Fitting an antibody Fv to a fatty acid kinase subunit A-like domain

This site mixes oily and charged side chains across a set of strands and their bordering loops. A binder has to cover the nonpolar patches while replacing the hydrogen bonds that polar groups give up when water leaves. The target is a fatty acid kinase subunit A-like C-terminal domain-containing protein from a marine sediment metagenome, possibly just one domain of it.

Target sequence: MTRAKSAVKSIEITRAVRSTQIKGLKIKKKQAIGLLDGDLVTAGDKTTDVLNQVLAKLNLDEAEVITIYQGADTKPAEAEKVSSTIREQHPQLQVEVVNGGQPHYHYIVSVE

Starting Fv: VH: DVQLQESGPSLVKPSQTLSLTCSVTGDSSTIHFWSWIRKFPGNRLEYMGYVLFNGGANYNPSLKSRISITRDTSKNQYYLDLNSVTTEDTATYYCANLFNGYWGQGTLVTVSA VL: DIVLTQSPATLSVTPGNSVSLSCRASQSTFVILHWYQQKSHESPRLLIKAVSERVSGIPSRFSGSGSGTDFTLSINSVETEDFGMYFCQQEVIPKITFGGGTKLEIK

Co-folded model of the target and the binder:
Amino acid sequence: MTRAKSAVKSIEITRAVRSTQIKGLKIKKKQAIGLLDGDLVTAGDKTTDVLNQVLAKLNLDEAEVITIYQGADTKPAEAEKVSSTIREQHPQLQVEVVNGGQPHYHYIVSVE
Amino acid sequence: DVQLQESGPSLVKPSQTLSLTCSVTGDSSTIHFWSWIRKFPGNRLEYMGYVLFNGGANYNPSLKSRISITRDTSKNQYYLDLNSVTTEDTATYYCANLFNGYWGQGTLVTVSA
Amino acid sequence: DIVLTQSPATLSVTPGNSVSLSCRASQSTFVILHWYQQKSHESPRLLIKAVSERVSGIPSRFSGSGSGTDFTLSINSVETEDFGMYFCQQEVIPKITFGGGTKLEIK
Repeated sequence: MTRAKSAVKSIEITRAVRSTQIKGLKIKKKQAIGLLDGDLVTAGDKTTDVLNQVLAKLNLDEAEVITIYQGADTKPAEAEKVSSTIREQHPQLQVEVVNGGQPHYHYIVSVE
Repeated sequence: DVQLQESGPSLVKPSQTLSLTCSVTGDSSTIHFWSWIRKFPGNRLEYMGYVLFNGGANYNPSLKSRISITRDTSKNQYYLDLNSVTTEDTATYYCANLFNGYWGQGTLVTVSA
Repeated sequence: DIVLTQSPATLSVTPGNSVSLSCRASQSTFVILHWYQQKSHESPRLLIKAVSERVSGIPSRFSGSGSGTDFTLSINSVETEDFGMYFCQQEVIPKITFGGGTKLEIK
């Protein structure tokens, strides 16, 4: 039997480099935005709130591993608080936090 | 100071799998995102996908059914497998880190009977 | 897909003059745009990231700007080593796309 390849969801949290409007969503310069598999799905003031809103669109109870790559502009304490909250809410989920160091993307997250 | 080098066959027959290796040297300890990009005849560039240091991958949806990007962290190597190639897959293939602007020199792969 | 249209396809310039290269996005959905230079038989070289941030080591005669769906790479006082191809790239994962390029050549 051929095993099906696991679907990997990708989440990107960044800040807008200019004001714009996308699919009816007004976005101001410096506002946090969240993408799910390349699609803009939400925006807000705090990167952590935007990340949580994107995660809420997924069924994490069916996921096994979440990896959080924190960007160069993200404080380590913020990333640890995010990971702690996810672990508390989904104790069966493997949560890994990596200092990704990426510019412009506060978080890049893979869910498997 | 990071250096990337692509290696693999220069000729692949249609319907076979194209397999390439990216070898990374230098201080890459803070770099976790490794991509494959190809340049077609006529200078069109196409992003193929990336692999994370932990092995997670994200693919261009147009290639998702035929592509696999993997890694061996002990060798600091990153791999591209593209299944069921056709002559339209003839291109120069690059590995890269797009966030920091590191690119390999590229390797031309020709798909021909 | 977000299509990036670069114009002109070829730009002929006498060294010492200034030029502007255009990149237009088909939608305003992308948030990060980059500019690359590629000379014959070389790999792409990142010049400008995030619309206007010049990469370390890139000469100050290169600059980037953008508004809405329209983005510009400017080269003040073109030097002979600047001739080659220029590509724009938008960074919305998973559908990262590149423009078709502008060839900068000597007049």

The structures here are computed, and so is every effect on binding. HC and LC mark the binder's heavy and light chains, each numbered sequentially; residues without either label belong to the target. Each trial modifies the incumbent, the best design so far.

In the starting model, HC H32, F33, L52 and N54 gather around target Y69. HC F99 lies against the target's Q102–Y105 loop and I108, while LC I32 meets H104 and Y105.

Trial 1 puts LC I32F/I93F on the binder, and predicted binding is flat against the starting design. LC I32, in CDR-L1, originally packs against H104 and Y105, and LC I93, in CDR-L3, makes a backbone hydrogen bond with G38. The variant's placement is uncertain, so the contacts of the new rings cannot be read.

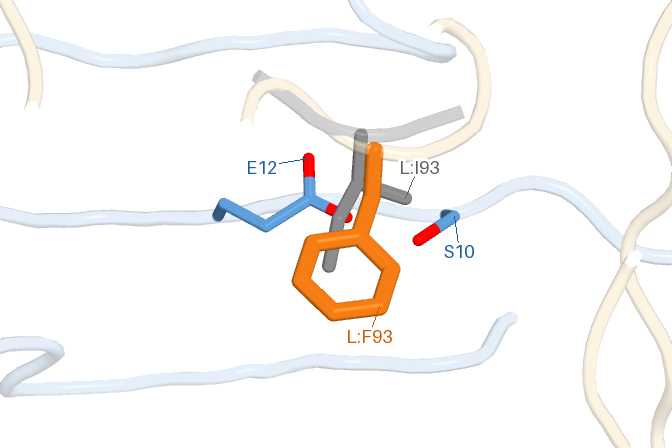
LC I93F near target S10 and E12, with the old side chain gray, the new one orange and target residues blue. Here and below, any dashes link polar atoms that lie close in one sampled model; the discussion ignores those that don't recur across predictions.

In trial 2, LC I93F alone is predicted to preserve binding. The backbone bond to G38 survives, as suits an interaction that needs no particular side chain. The ring adds packing on E12, and LC F30 picks up I22, L35 and L40, yet these bring no net gain. The starting design stays.

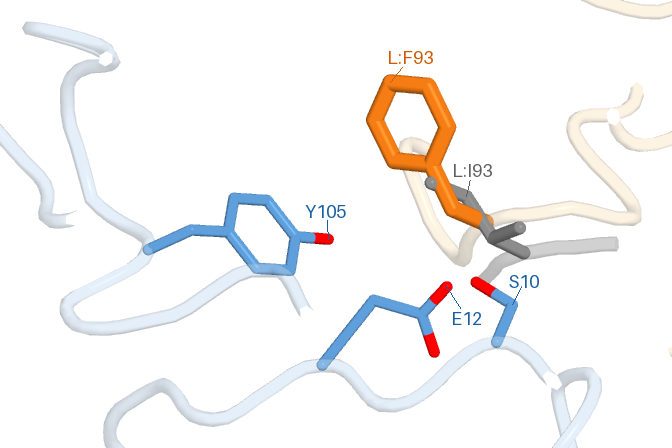
LC I93F with target S10, E12 and Y105.

Should trial 3's LC I93N/P94Y be adopted, the target is expected to be held more weakly. The original pair supplies the G38 bond and proline packing on D37. The variant has no reliable modeled position, and neither mutation can be singled out.

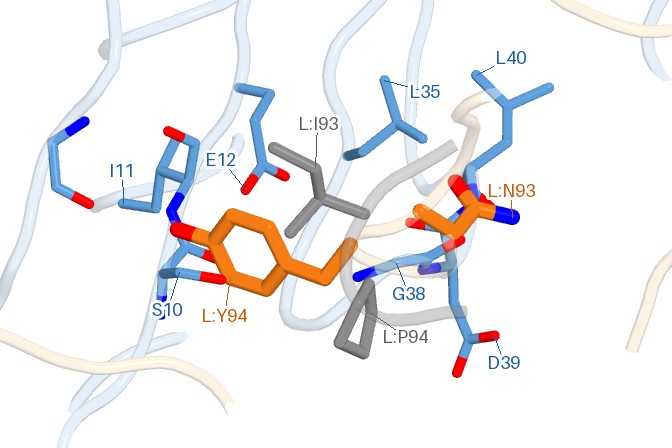
LC I93N/P94Y laid onto the earlier design's pose, near target E12, L35, G38 and D39.

After HC F33I in trial 4, the binder's predicted hold is looser than the incumbent's. The CDR-H1 phenylalanine spans Y69, Q102 and I108. A shorter, branched side chain plausibly cannot cover that patch, though the model leaves the variant's docking unresolved.

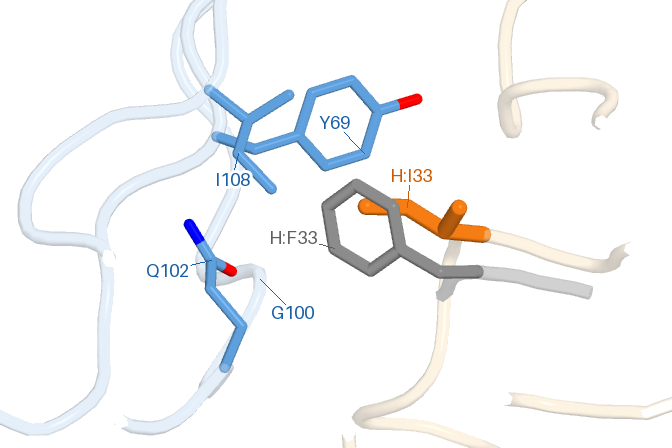
HC F33I among target Y69, G100, Q102 and I108.

Trial 5 brings HC N54K/LC V51D, and predicted binding is sharply up. In CDR-H2, the asparagine's hydrogen bonds to T67 and Y69 give way to lysine packing along Y69 and V98. In CDR-L2, a valine that only grazes V17 and R18 becomes an aspartate salt-bridged to R18. LC T29 also gains a backbone bond to R18, and LC F30 settles against I22 and L35. This trial cannot divide the credit, and both mutations enter the new incumbent.

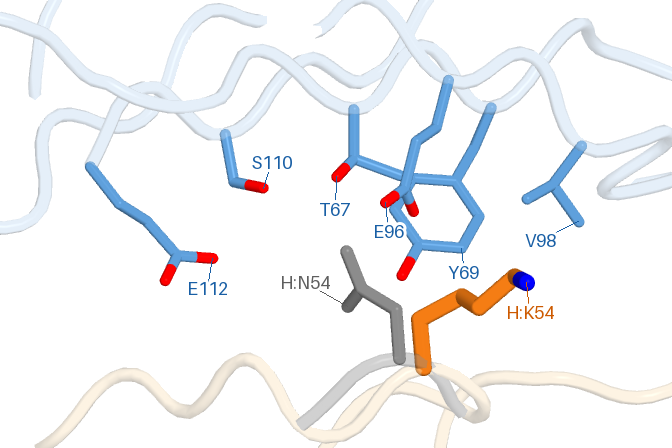
HC N54K with target T67, Y69, E96, V98, S110 and E112.

Engineered into that incumbent in trial 6, LC S28W leaves computed binding about level. The CDR-L1 serine's hydrogen bond to T20 goes, as does LC K95's packing on G38, and the indole merely skims T20, Q21 and I22. This position seems to tolerate bulk without using it, and the serine stays.

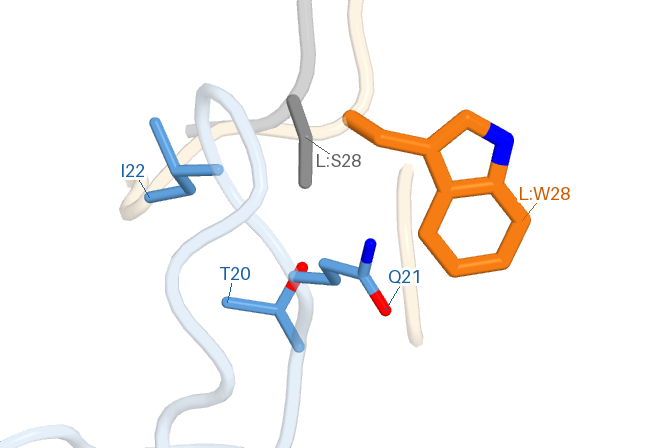
LC S28W beside target T20, Q21 and I22.

With LC D51A in trial 7, the target is predicted to be held more weakly. Alanine cannot pair with R18 and finds no lasting contact. The LC T29 bond to R18 and the LC K95 contact with G38 disappear too. The carboxylate evidently contributes in its own right, and it is retained.

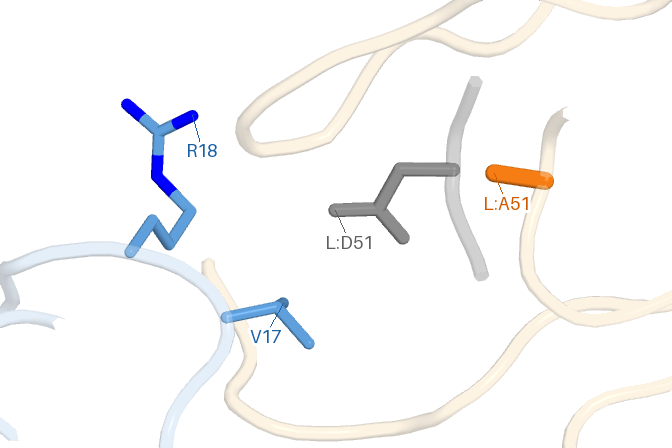
LC D51A near target V17 and R18.

After HC A57P in trial 8, the binder is predicted to hold on more tightly, and the variant becomes the incumbent. Both residues only brush V8. The gains lie elsewhere: HC G56 makes a backbone hydrogen bond to S110, HC N58 bonds to S10, and LC F30 packs on T20. Proline restricts backbone rotation and may steady CDR-H2 in a shape that presents its neighbors well.

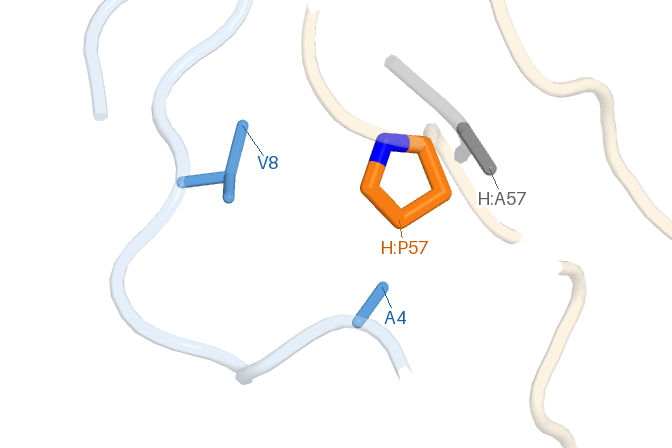
HC A57P near target A4 and V8.

Trial 9 tests LC I93T, and predicted binding is down. Isoleucine in this incumbent packs on E12 and Y105. Threonine trades that packing for a hydrogen bond to E12 and a backbone bond with G38, while HC F99 loses P103 and LC F30 loses T20. Since phenylalanine was tolerated earlier, nonpolar bulk appears more useful here than a hydroxyl.

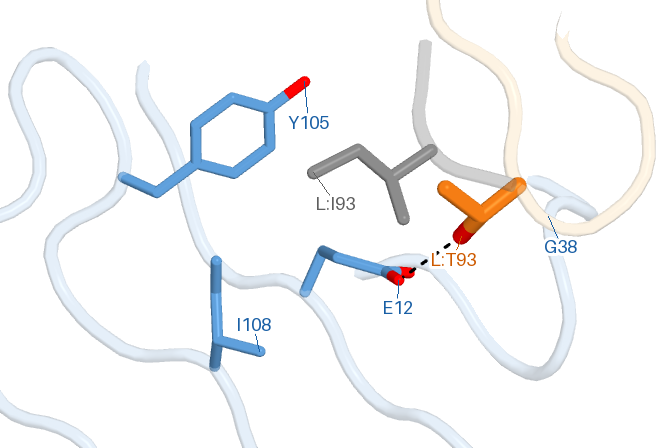
LC I93T with target E12, G38, Y105 and I108.

In trial 10, the HC F33G mutation loosens modeled binding. Removing the ring leaves nothing at this position against Y69 and I108, and the HC bonds to S110 and S10 are lost. New LC contacts, including LC F30 on L40, do not compensate. With isoleucine also falling short, the patch seems to need a broad, flat side chain.

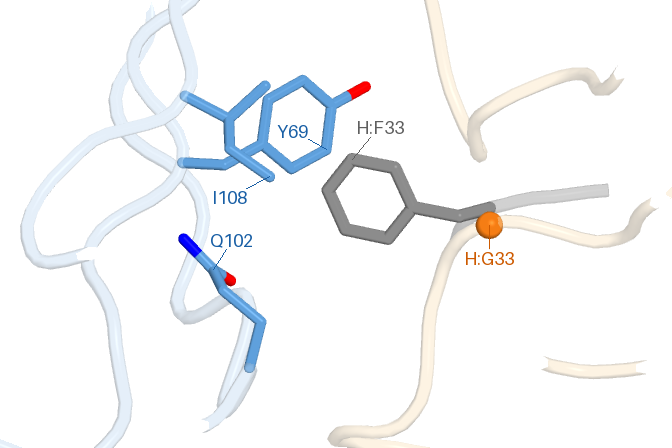
HC F33G facing target Y69, Q102 and I108.

Should LC S28Q/K95H be adopted in trial 11, a weaker hold is expected. Glutamine, like the serine in this incumbent, makes only glancing contact around T20. In CDR-L3, histidine keeps the lysine's packing on G38 but loses its salt bridge with D39, and the HC G56 bond to S110 also goes. A shorter, mostly neutral side chain is a likely liability beside D39, but the two mutations are not separated.

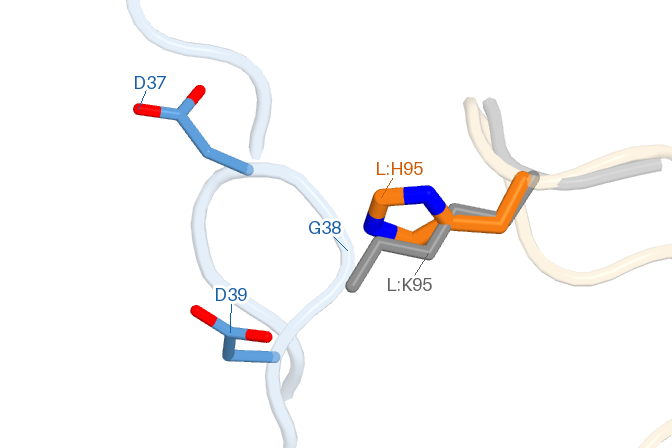
LC K95H beside target D37, G38 and D39.

After the reversion HC K54N in trial 12, the predicted hold is far looser. Lysine here packs on T67 and E96, bonds through backbone with Y69, and forms a salt bridge with E96. Asparagine stays at the fringe of T67 and Y69, and the HC G56 bond to S110 is lost. This isolates the lysine as a major contributor, probably through both reach and charge.

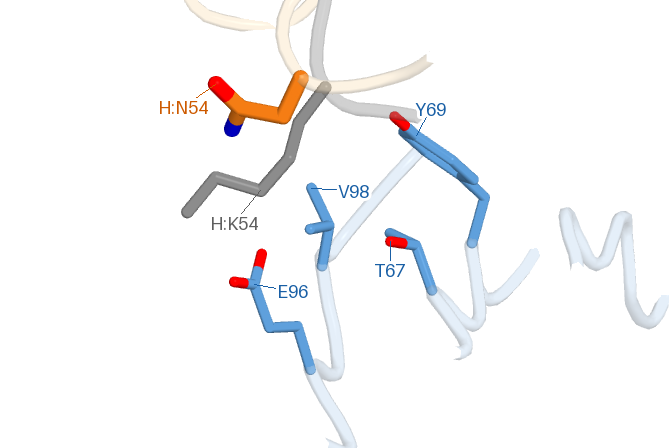
HC K54N with target T67, Y69, E96 and V98.

Trial 13 introduces LC I32F, and predicted binding is up, so it is carried forward. Isoleucine packs on H104, whereas the larger ring reaches both H104 and V17, plausibly filling the space between two target loops. HC P57 now packs on V8, and HC N58 rests on S10 while shifting its hydrogen bond to E12. The same mutation gave no gain in trial 1, but with a partner mutation, a different background and an uncertain structure.

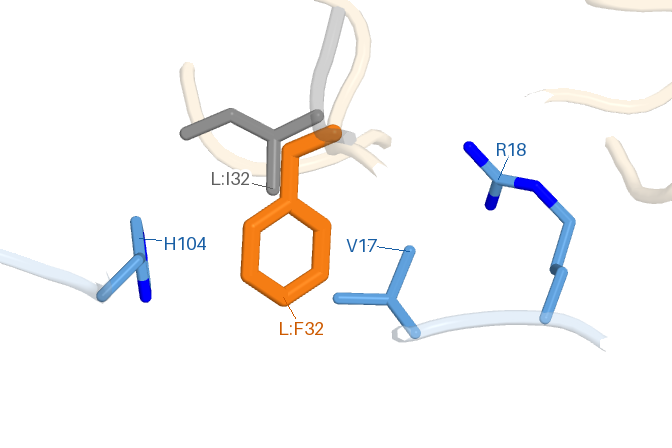
LC I32F with target V17, R18 and H104.

Built into the incumbent in trial 14, LC D51E is predicted to preserve binding. Glutamate keeps the salt bridge with R18, whose flexible side chain can presumably accommodate an extra methylene. Charge seems to matter more than exact length, and aspartate stays.

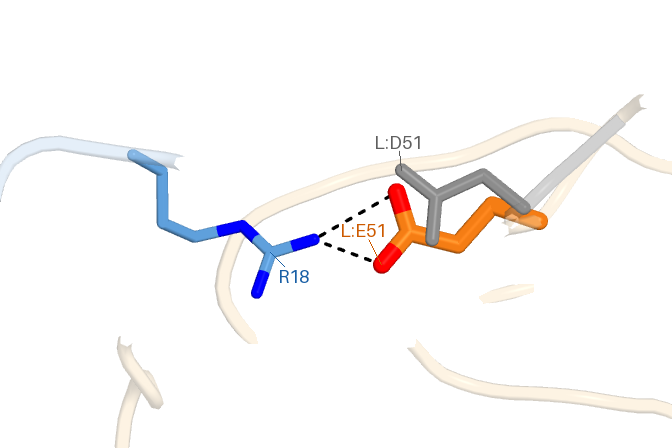
LC D51E facing target R18.

With HC K54G in trial 15, the target is expected to be held much more weakly. Glycine retains the backbone bond to Y69 but loses the E96 salt bridge, and HC P57 and N58 lose their packing on V8 and S10. As with asparagine, the result points to the lysine side chain, since the backbone bond alone does not suffice.

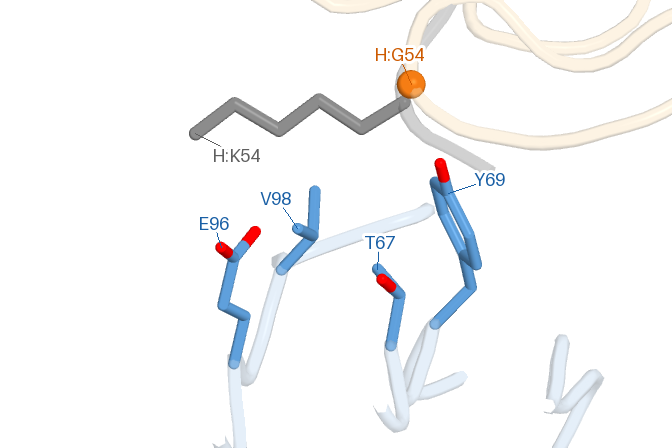
HC K54G with target T67, Y69, E96 and V98.

After HC H32N/LC F32I in trial 16, the binder's predicted hold is far looser than the incumbent's. The CDR-H1 histidine packs on Y69, V98 and G100; asparagine keeps Y69 and bonds to the G100 backbone but gives up V98. LC I32 touches Y105 in place of V17 and H104, and HC contacts with Q102, S110 and V8 vanish. Undoing trial 13 probably explains part of the drop, but the histidine's share is not isolated.

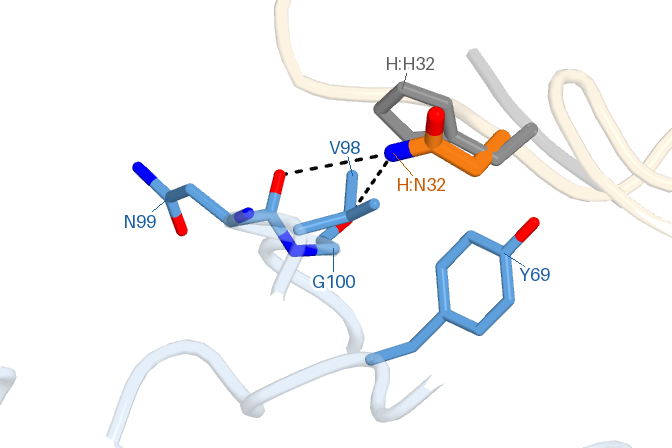
HC H32N near target Y69, V98, N99 and G100.

The best design overall is that of trial 13, carrying HC N54K/A57P and LC I32F/V51D. It is predicted to bind far better than the start, with a confidently modeled interface.

Final Fv: VH: DVQLQESGPSLVKPSQTLSLTCSVTGDSSTIHFWSWIRKFPGNRLEYMGYVLFKGGPNYNPSLKSRISITRDTSKNQYYLDLNSVTTEDTATYYCANLFNGYWGQGTLVTVSA VL: DIVLTQSPATLSVTPGNSVSLSCRASQSTFVFLHWYQQKSHESPRLLIKADSERVSGIPSRFSGSGSGTDFTLSINSVETEDFGMYFCQQEVIPKITFGGGTKLEIK

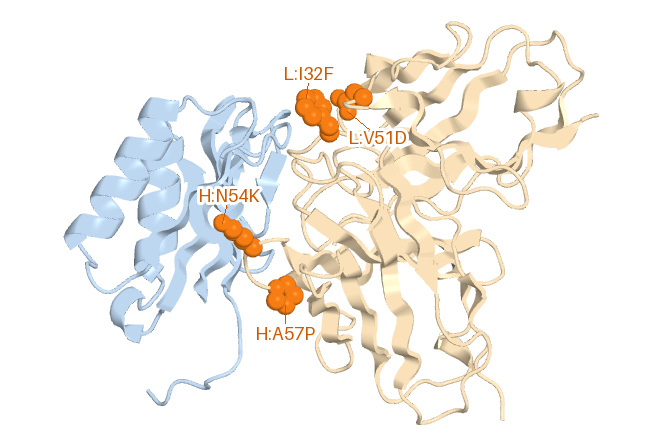
The final complex, with the target pale blue, the binder pale orange and side chains that differ from the start as orange spheres.

For this target, the predictions favor complementary charges alongside aromatic packing. HC 54 wants a long, positive side chain for E96, and LC 51 wants either acid for R18. Lysine at LC 95, paired with D39, is worth keeping on less direct evidence. Phenylalanine suits HC 33 against Y69, Q102 and I108, and LC 32 between V17 and H104. Proline is favored at HC 57, and a sizable nonpolar residue at LC 93.

HC H32, HC F99 and LC F30 also supply broad packing in the final model, though none is tested alone. The predictions argue against short neutral residues at HC 54 or LC 51, removing the HC 33 ring, or placing a small polar side chain at LC 93. Extra bulk at LC 28 or LC 93 brings no computed benefit.